Substitutions in an antibody Fv directed at a DUF2577 protein

The target is a DUF2577 domain-containing protein from Bacillaceae. Its site combines a loop bearing acidic, polar and hydrophobic side chains with nearby strands and an aspartate in a helix.

Target sequence: MSRLEGNGASRFIQLMQQHGHNKDIDIIVGTITAAPPDIKLRLPGDNFDLDKDDVIVADKVAQELAEGDAVIVLIANNEQQYYIIDKAVTY

Starting Fv: VH: QVQLKESGPDLVQPSQTLSLTCTVSGFSVTDLAVHWVRQPPGKGLEWVGTLKSYGATLYNSALKSRLSISRDTSKNQVFLKLSSLETEDTAMYYCTRGGEGESLVNVFGYWGQGTSVTVSS VL: DIQMTQTTSSLSASLGDRVTFSCRASQDIDKYLNWYQQKPDGTVKLLIFYASSLHSGVPSRFSGSGSGTDYSLTIANLEQEDFATYFCQQDSSRQLTFGSGTKLEIK

Backbone model:
């Protein structure tokens, strides 16, 4: 890792450039199309659902999921895994 | 105007890793999906994998263990890496753009000209 | 995986003819069926999406139809530029698959 140079703002920017990218994880809102245990998840733009082999659900939210729920999804692209971490709402 | 152009080596050896680049213009890789499709000589088209606009990837199950698709959003480029090459990976490789709008992500609306890759000892 | 079958590998026709290409899916794909044209030089373009919707810039002599497992592409009044290979593709499942293609040759 290169030594950071300059004033505080410049050093912060350099640090973000060296460590601030994350190519392995993305975040999206998906829709539950079938409740657990045979969970199905629809991502935007797809004509098909991801199933239980593609998804991992946070334990605390698993019993609360119902068809039609919007959910926050973390995407671990290197592992092809989709983590449903909570329901999503917008105000 | 939408354009996609594939680039990379035309001859590689078995067991090596193929690295291809798709350079796009007329849209952002953060707005629309980019797919890789290949065609072995004298054969049909085979979907290789997809990079969605939000960064998620989906891979052909037969290739999944050897395949990595990524992007550089600042250069508007999508990359294909296929490791542990076999002679059966010889093909024309195309990148394509998905459709705009709901339910159209996996409609291959625009195609690059293709780049020929030969895997040979 | 959904298998896409184009049983006819080639068709022969004359300029001005009407031809129909067939594509069958191994299961119901709910009209998520697209058609592509590949010219002899390898260039590929989308013709039809969602079974029957014409892609922008495609001549109206091209049309698509079908539902369930059976789909067709029809070209009316064949022109010289239409002699190419035609592929169907489903986007109804996680594993995207193409048919093997049907080559249209001049009689």
């Amino acid at each position: 890792m290169s030594r950071l140079e300059g004033n505080g703002a410049s050093r912060f920017i350099q640090l973000m450039q060296q460590h601030g990218h994350n190519k392995d994880i993305d975040i999206i809102v998906g829709t539950i199309t079938a409740a657990p245990p045979d969970i199905k998840l629809r991502l935007p733009g797809d004509n098909f659902d991801l199933d239980k082999d593609d998804v991992i659900v946070a334990d605390k939210v698993a019993q609360e999921l119902a068809e039609g729920d919007a959910v926050i999804v973390l995407i671990a692209n290197n592992e092809q895994q989709y983590y449903i971490i909570d329901k999503a709402v917008t105000y | 105007q939408v354009q996609l152009k594939e680039s990379g080596p035309d001859l590689v050896q078995p067991s090596q890793t193929l690295s291809l680049t798709c350079t796009v213009s007329g849209f952002s890789v953060t707005d629309l999906a980019v797919h890789w499709v290949r065609q072995p000589p004298g054969k049909g088209l085979e979907w290789v994998g997809t990079l969605k606009s939000y960064g998620a990837t989906l891979y052909n199950s037969a290739l999944k263990s050897r395949l990595s698709i990524s992007r550089d959003t600042s250069k508007n480029q999508v990359f294909l890496k296929l490791s542990s090459l076999e002679t059966e990976d010889t093909a024309m490789y195309y990148c394509t753009r998905g459709g705009e709008g709901e339910s159209l992500v996996n409609v291959f609306g625009y195609w690059g000209q293709g780049t020929s890759v030969t895997v040979s000892s | 995986d959904i298998q896409m079958t184009q049983t006819t590998s080639s068709l022969s026709a004359s300029l001005g003819d009407r031809v129909t290409f067939s594509c069958r899916a191994s299961q119901d794909i709910d009209k998520y069926l697209n058609w592509y044209q590949q010219k002899p030089d390898g260039t590929v373009k989308l013709l039809i999406f969602y079974a029957s919707s014409l892609h922008s810039g495609v001549p109206s002599r091209f049309s698509g139809s079908g539902s369930g497992t059976d789909y067709s592409l029809t070209i009316a009044n064949l022109e010289q530029e239409d002699f190419a290979t035609y592929f169907c593709q489903q986007d109804s499942s996680r594993q995207l698959t193409f048919g093997s293609g049907t080559k249209l040759e001049i009689k």

The prefixes H: and L: mark the antibody's heavy and light chains, target residues have no prefix, and numbering is sequential along each chain. All structures and binding changes are computed predictions, unconfirmed by measurement.

In the starting model, H:K52 forms a salt bridge with D46, and L:R94 forms one with D54. H:L58 and L:R94 lie against F48, while H:Y54 covers the hydrophobic I28, L43 and I75. Hydrogen bonds reach D46, N47, Q80 and Y82. Each variant is compared with the parent sequence, meaning the best design so far.

The variant H:K52F/H:L58K/L:R94E has much lower predicted affinity. It yields no reliable bound structure, but its chemistry suggests a cause: phenylalanine cannot pair with D46, and glutamate would repel D54. Lysine also replaces a hydrophobic neighbor of F48.

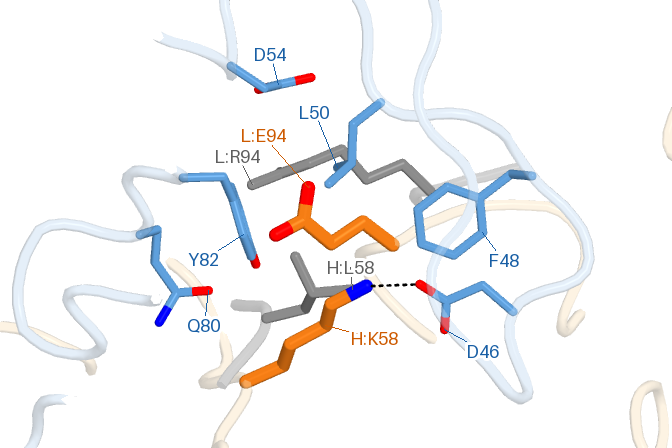
L:R94E and H:L58K near D46, F48 and D54, with old side chains in gray, new ones in orange and target residues in blue. Each close-up shows one of several predicted models, with close polar atoms joined by dashes; some don't hold up in repeat predictions, and the text doesn't count them.

With L:D91I/L:S92P, predicted affinity falls sharply, and the pose is uncertain. Isoleucine cannot make the side-chain hydrogen bond that L:D91 makes with N47. L:S92 only grazes N47 and F48, but proline there may distort the loop.

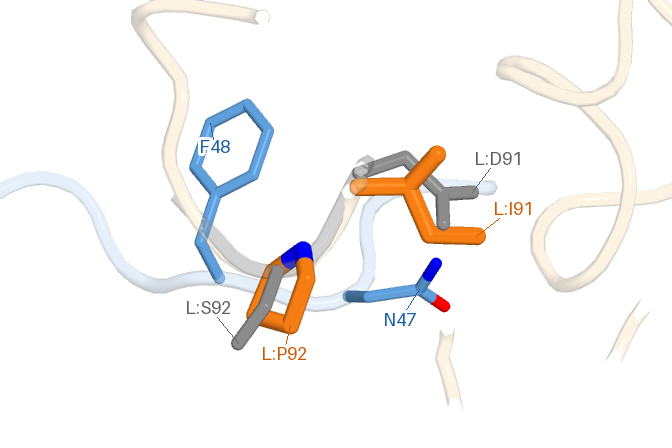
L:D91I and L:S92P beside N47 and F48, laid onto the parent's pose.

For L:S92L/L:S93G, predicted affinity is higher, and this becomes the parent sequence. Both positions touch the target only lightly before and after, and N47 loses hydrogen bonds from the H:S103 backbone and the L:D91 side chain. The contacts do not explain the gain.

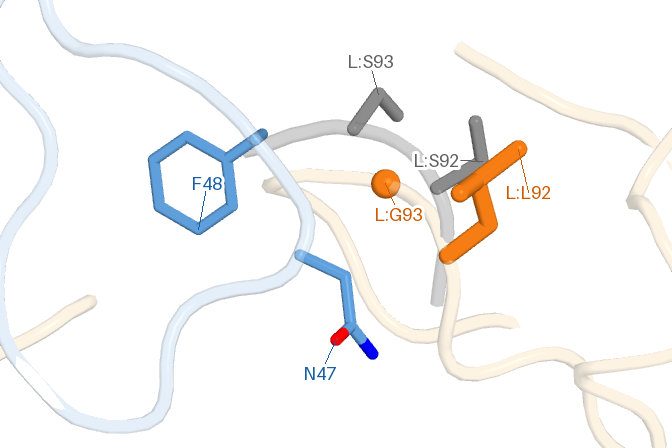
L:S92L and L:S93G beside N47 and F48.

Predicted affinity is much lower for H:K52G/L:R94L, which cannot be placed reliably on the target. The partners of D46 and D54 are again removed, this time without adding a negative charge, suggesting that losing the salt bridges is costly even without repulsion.

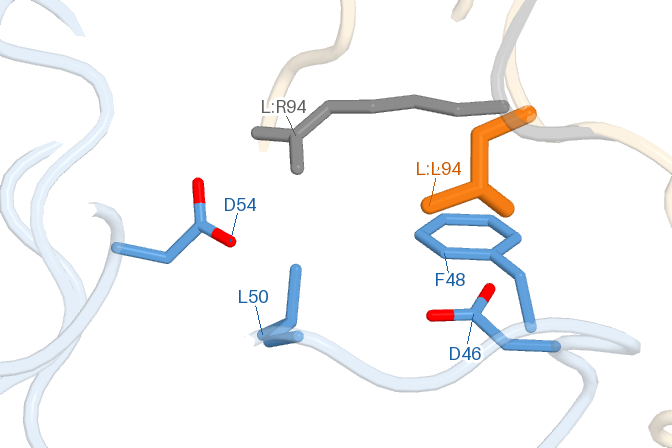
L:R94L near F48 and D54, laid onto the parent's pose.

The pair L:Y32A/L:G93P greatly lowers predicted affinity and leaves the binding mode unresolved. Alanine removes the ring that rests against N47, and proline stiffens the loop where glycine skims F48. Either could be responsible.

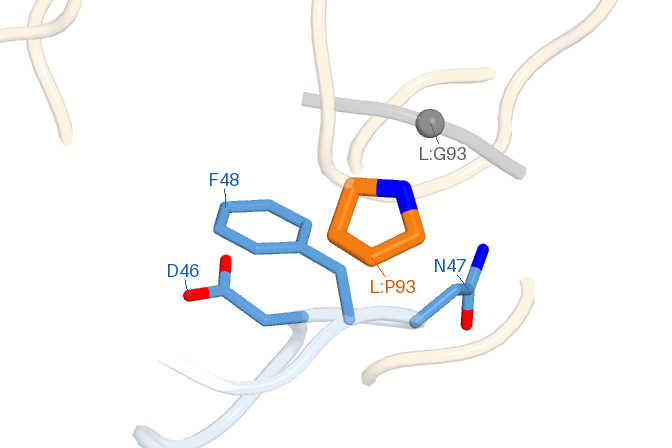
L:G93P near D46, N47 and F48, laid onto the parent's pose.

H:Y59T/H:N106H raises predicted affinity, and both substitutions are carried forward. H:N106 has no stable contact in the parent, whereas histidine hydrogen-bonds to D46. That bond may outweigh the losses at Q80, which gives up its packing with H:Y59 and a hydrogen bond from H:T57, although neither substitution is tested alone.

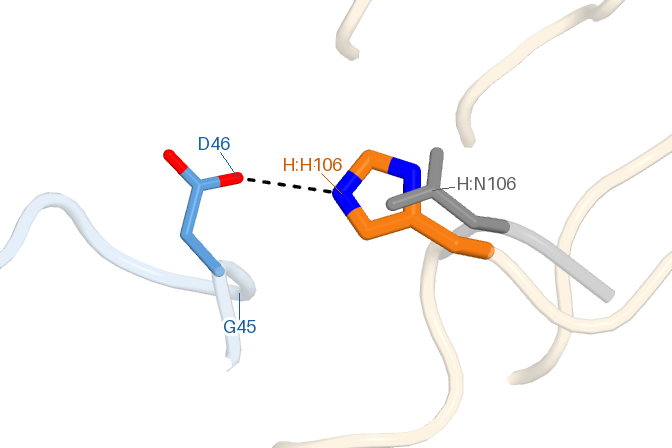
H:N106H beside G45 and D46.

With L:D91Y/L:R94E, predicted affinity is far lower. L:Y91 keeps the backbone hydrogen bond to N47 and L:E94 still lies against F48, but the salt bridge to D54 is gone. Charge reversal is the likelier cause, though the bulky tyrosine may contribute.

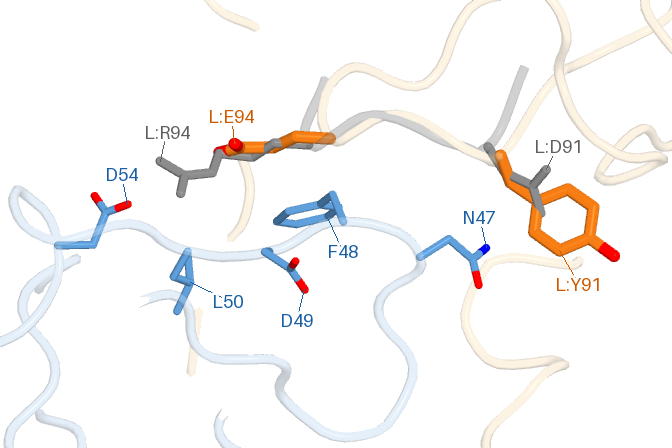
L:R94E and L:D91Y near N47, F48 and D54.

The variant L:D91E/L:L92S/L:G93S also has much lower predicted affinity. Glutamate bonds to N47 through its side chain in place of the backbone, and the packing that L:L92 makes with N47 in this parent is lost. New contacts from H:S103 to N47 and H:H106 to F48 do not compensate. Restoring both serines may undo their replacement's earlier benefit.

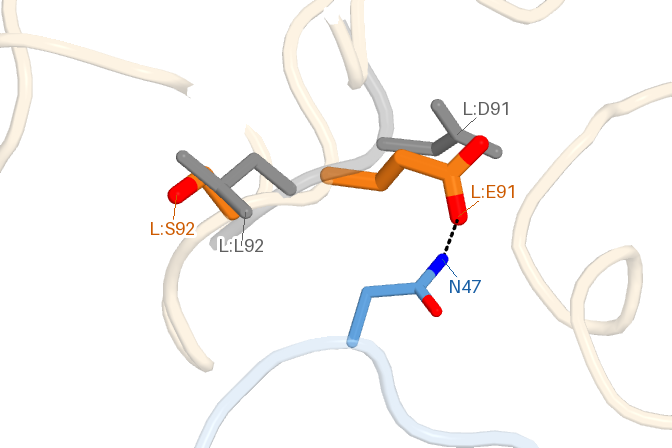
L:D91E and L:L92S beside N47.

Predicted affinity is lower with H:G55F/L:L92S. Phenylalanine reaches D24 and N78 where glycine only brushes D26, and H:A56 and H:S103 gain contacts, but serine again gives up the packing against N47. That loss, or reduced backbone freedom without glycine, may outweigh the additions.

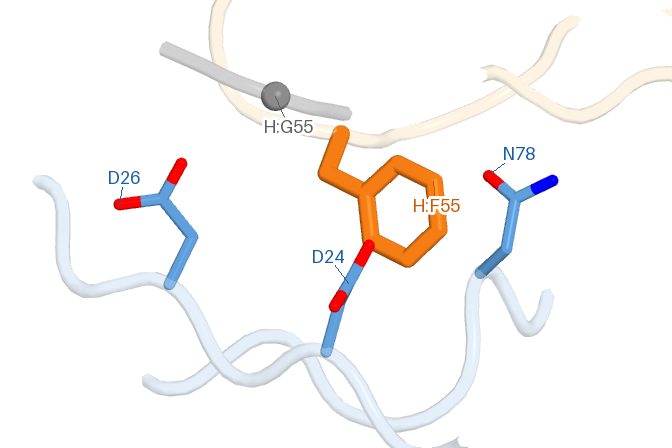
H:G55F near D24, D26 and N78.

H:T57A/L:L92N lowers predicted affinity substantially. Heavy position 57 makes only glancing contacts with either side chain. Asparagine does not reproduce the leucine's packing against N47, and H:H106 loses its bond to D46, so a looser hold on the target loop is a plausible cause.

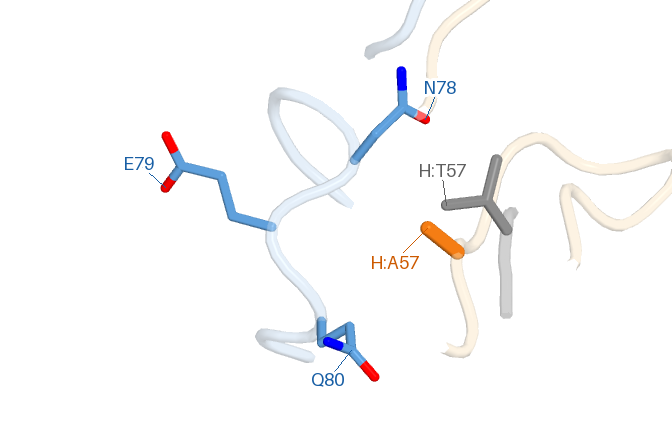
H:T57A near N78, E79 and Q80.

For H:V105G/H:H106N, predicted affinity is essentially unchanged, and the parent sequence stays. Valine's packing against G45 gives way to backbone hydrogen bonds from H:G105 and H:E102, and asparagine bonds to D46 as histidine does. H:Y54 loses its bond to P44. The exchanges appear to balance, and histidine is not the only possible partner for D46 here.

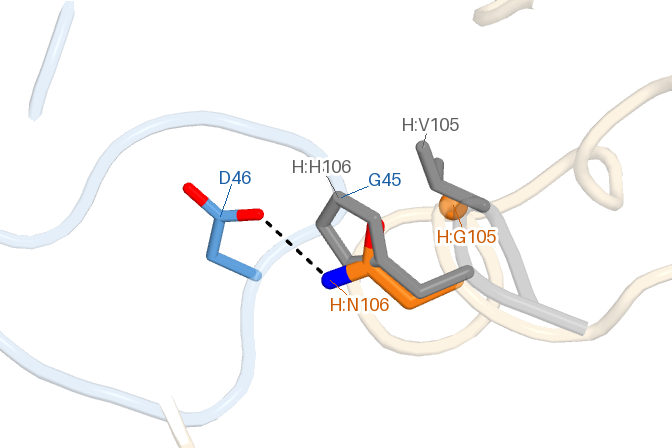
H:H106N and H:V105G beside G45 and D46.

The combination H:Y54F/H:L58K/H:S103G gives much lower predicted affinity. Tyrosine contacts I28, L43, P44 and I75 and hydrogen-bonds to the P44 backbone, while phenylalanine retains only I28. The hydroxyl may therefore help seat the ring, though the other substitutions cloud this reading. H:K58 keeps F48 and adds E79, and the H:G103 backbone bonds to N47, but the bond from H:H106 to D46 disappears.

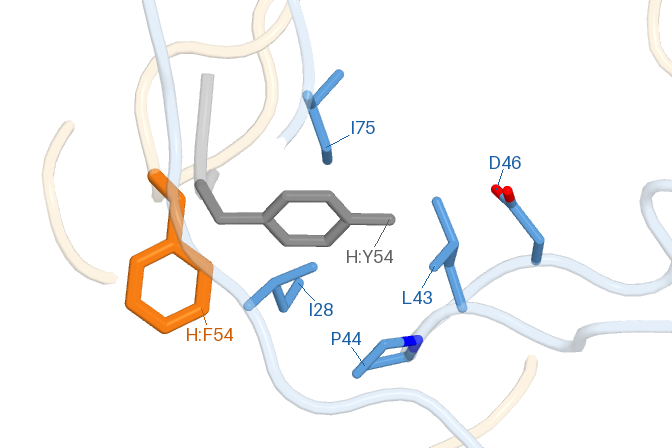
H:Y54F among I28, L43, P44 and I75.

With H:Y54K/H:S103E/L:G93T, predicted affinity drops steeply, and no dependable pose emerges. Lysine would put a charge on the hydrophobic patch that tyrosine covers. The other two substitutions enlarge residues that only skim N47 and F48, with glutamate adding negative charge near an acidic loop.

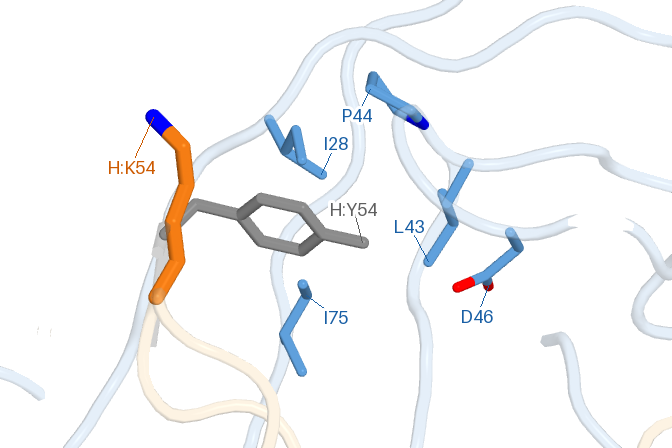
H:Y54K among I28, L43, P44 and I75.

Predicted affinity is lower for H:L58V/H:V105Q. Glutamine preserves the contact with G45, but H:V58 appears too short to reach F48 as leucine does. The hydrogen bonds from H:Y54 to P44 and H:H106 to D46 are also lost.

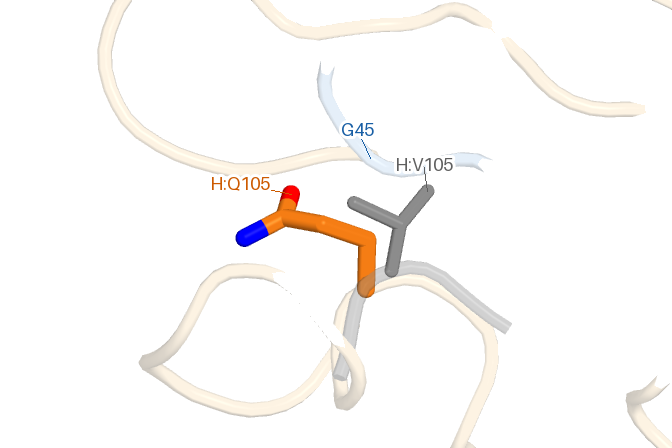
H:V105Q beside G45.

H:Y54R/H:S103L has far lower predicted affinity, and its placement is uncertain. Arginine, like lysine, is probably a poor match for I28, L43 and I75, although leucine in place of the small serine near N47 may also interfere.

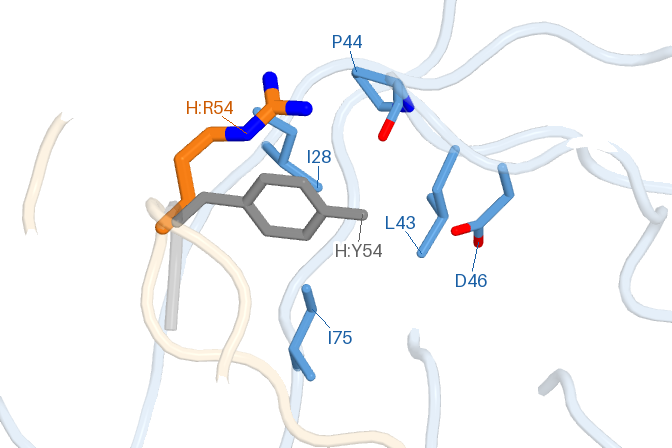
H:Y54R among I28, L43, P44 and I75, laid onto the parent's pose.

With H:L32Q/H:A33F/L:D91N, predicted affinity is higher, and all three enter the parent sequence. Heavy position 32 still makes no stable contact, while H:F33 just reaches P44 and D46, which alanine does not. L:N91 keeps the backbone bond to N47, and H:T57 regains a bond to Q80. Removing a negative charge near an acidic site may help, but the three effects cannot be separated.

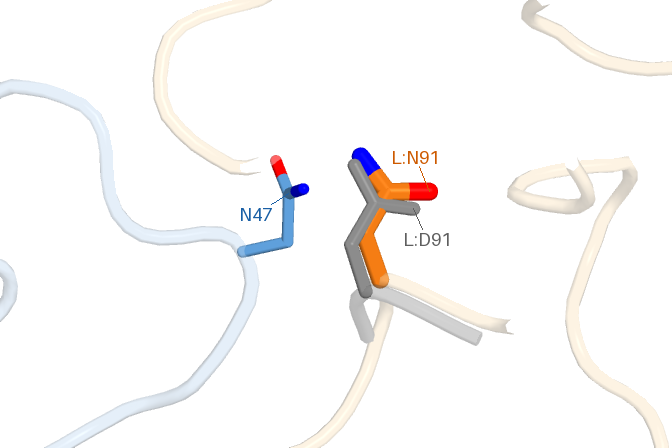
L:D91N beside N47.

The variant H:F33W/H:G55S/H:L58R has much lower predicted affinity. Each new side chain adds contacts: tryptophan rests on G45, serine bonds to D26, and arginine forms salt bridges with D46 and E79 while keeping F48. However, H:Y54 loses its packing with L43 and P44, and H:H106 its bond to D46. The new interactions seem to displace more valuable ones.

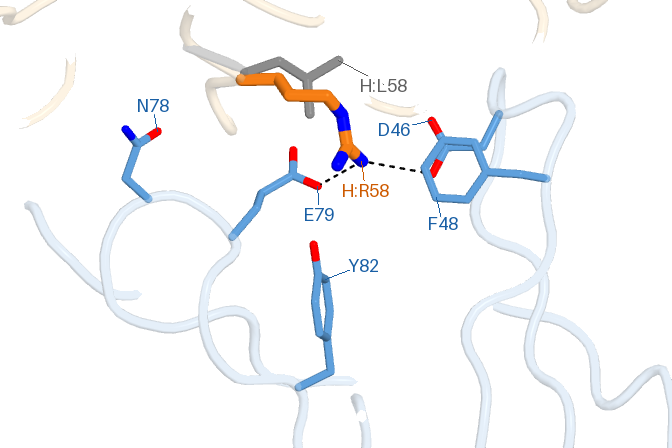
H:L58R near D46, F48 and E79, with the parent laid onto the variant's pose.

The best design overall carries H:L32Q/H:A33F/H:Y59T/H:N106H/L:D91N/L:S92L/L:S93G. Its predicted affinity is much higher than that of the starting Fv, and its interface is modelled with moderate confidence.

Final Fv: VH: QVQLKESGPDLVQPSQTLSLTCTVSGFSVTDQFVHWVRQPPGKGLEWVGTLKSYGATLTNSALKSRLSISRDTSKNQVFLKLSSLETEDTAMYYCTRGGEGESLVHVFGYWGQGTSVTVSS VL: DIQMTQTTSSLSASLGDRVTFSCRASQDIDKYLNWYQQKPDGTVKLLIFYASSLHSGVPSRFSGSGSGTDYSLTIANLEQEDFATYFCQQNLGRQLTFGSGTKLEIK

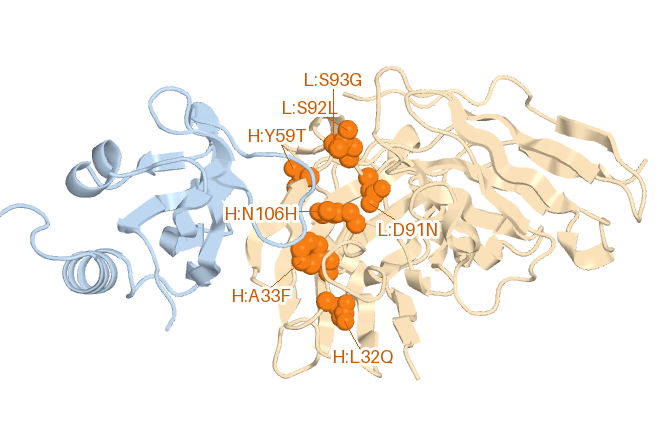
The final complex, with the target in pale blue, the binder in pale orange and side chains that differ from the start as orange spheres.

Against this target, the predictions favor positive charges at H:K52 and L:R94 to pair with D46 and D54. They favor tyrosine at heavy position 54, covering I28, L43, P44 and I75 and bonding to the P44 backbone, and leucine at heavy position 58, long enough to reach F48. The target loop is further held by H:E102 and H:V105 at G45, a hydrogen-bond donor such as H:H106 at D46, and the L:Y32 ring and L:N91 backbone at N47. Leucine and glycine are the favored pair at light positions 92 and 93, and the small H:A56 and H:T57 meet the strands at I75, Y82 and Q80.

Because the substitutions come in groups, these preferences remain inferences. The predictions argue against removing or reversing the two positive charges, placing charged residues at heavy positions 54 and 58, and putting proline at light positions 92 or 93. They also disfavor extra contacts that come at the expense of the hold on the loop from L43 to F48.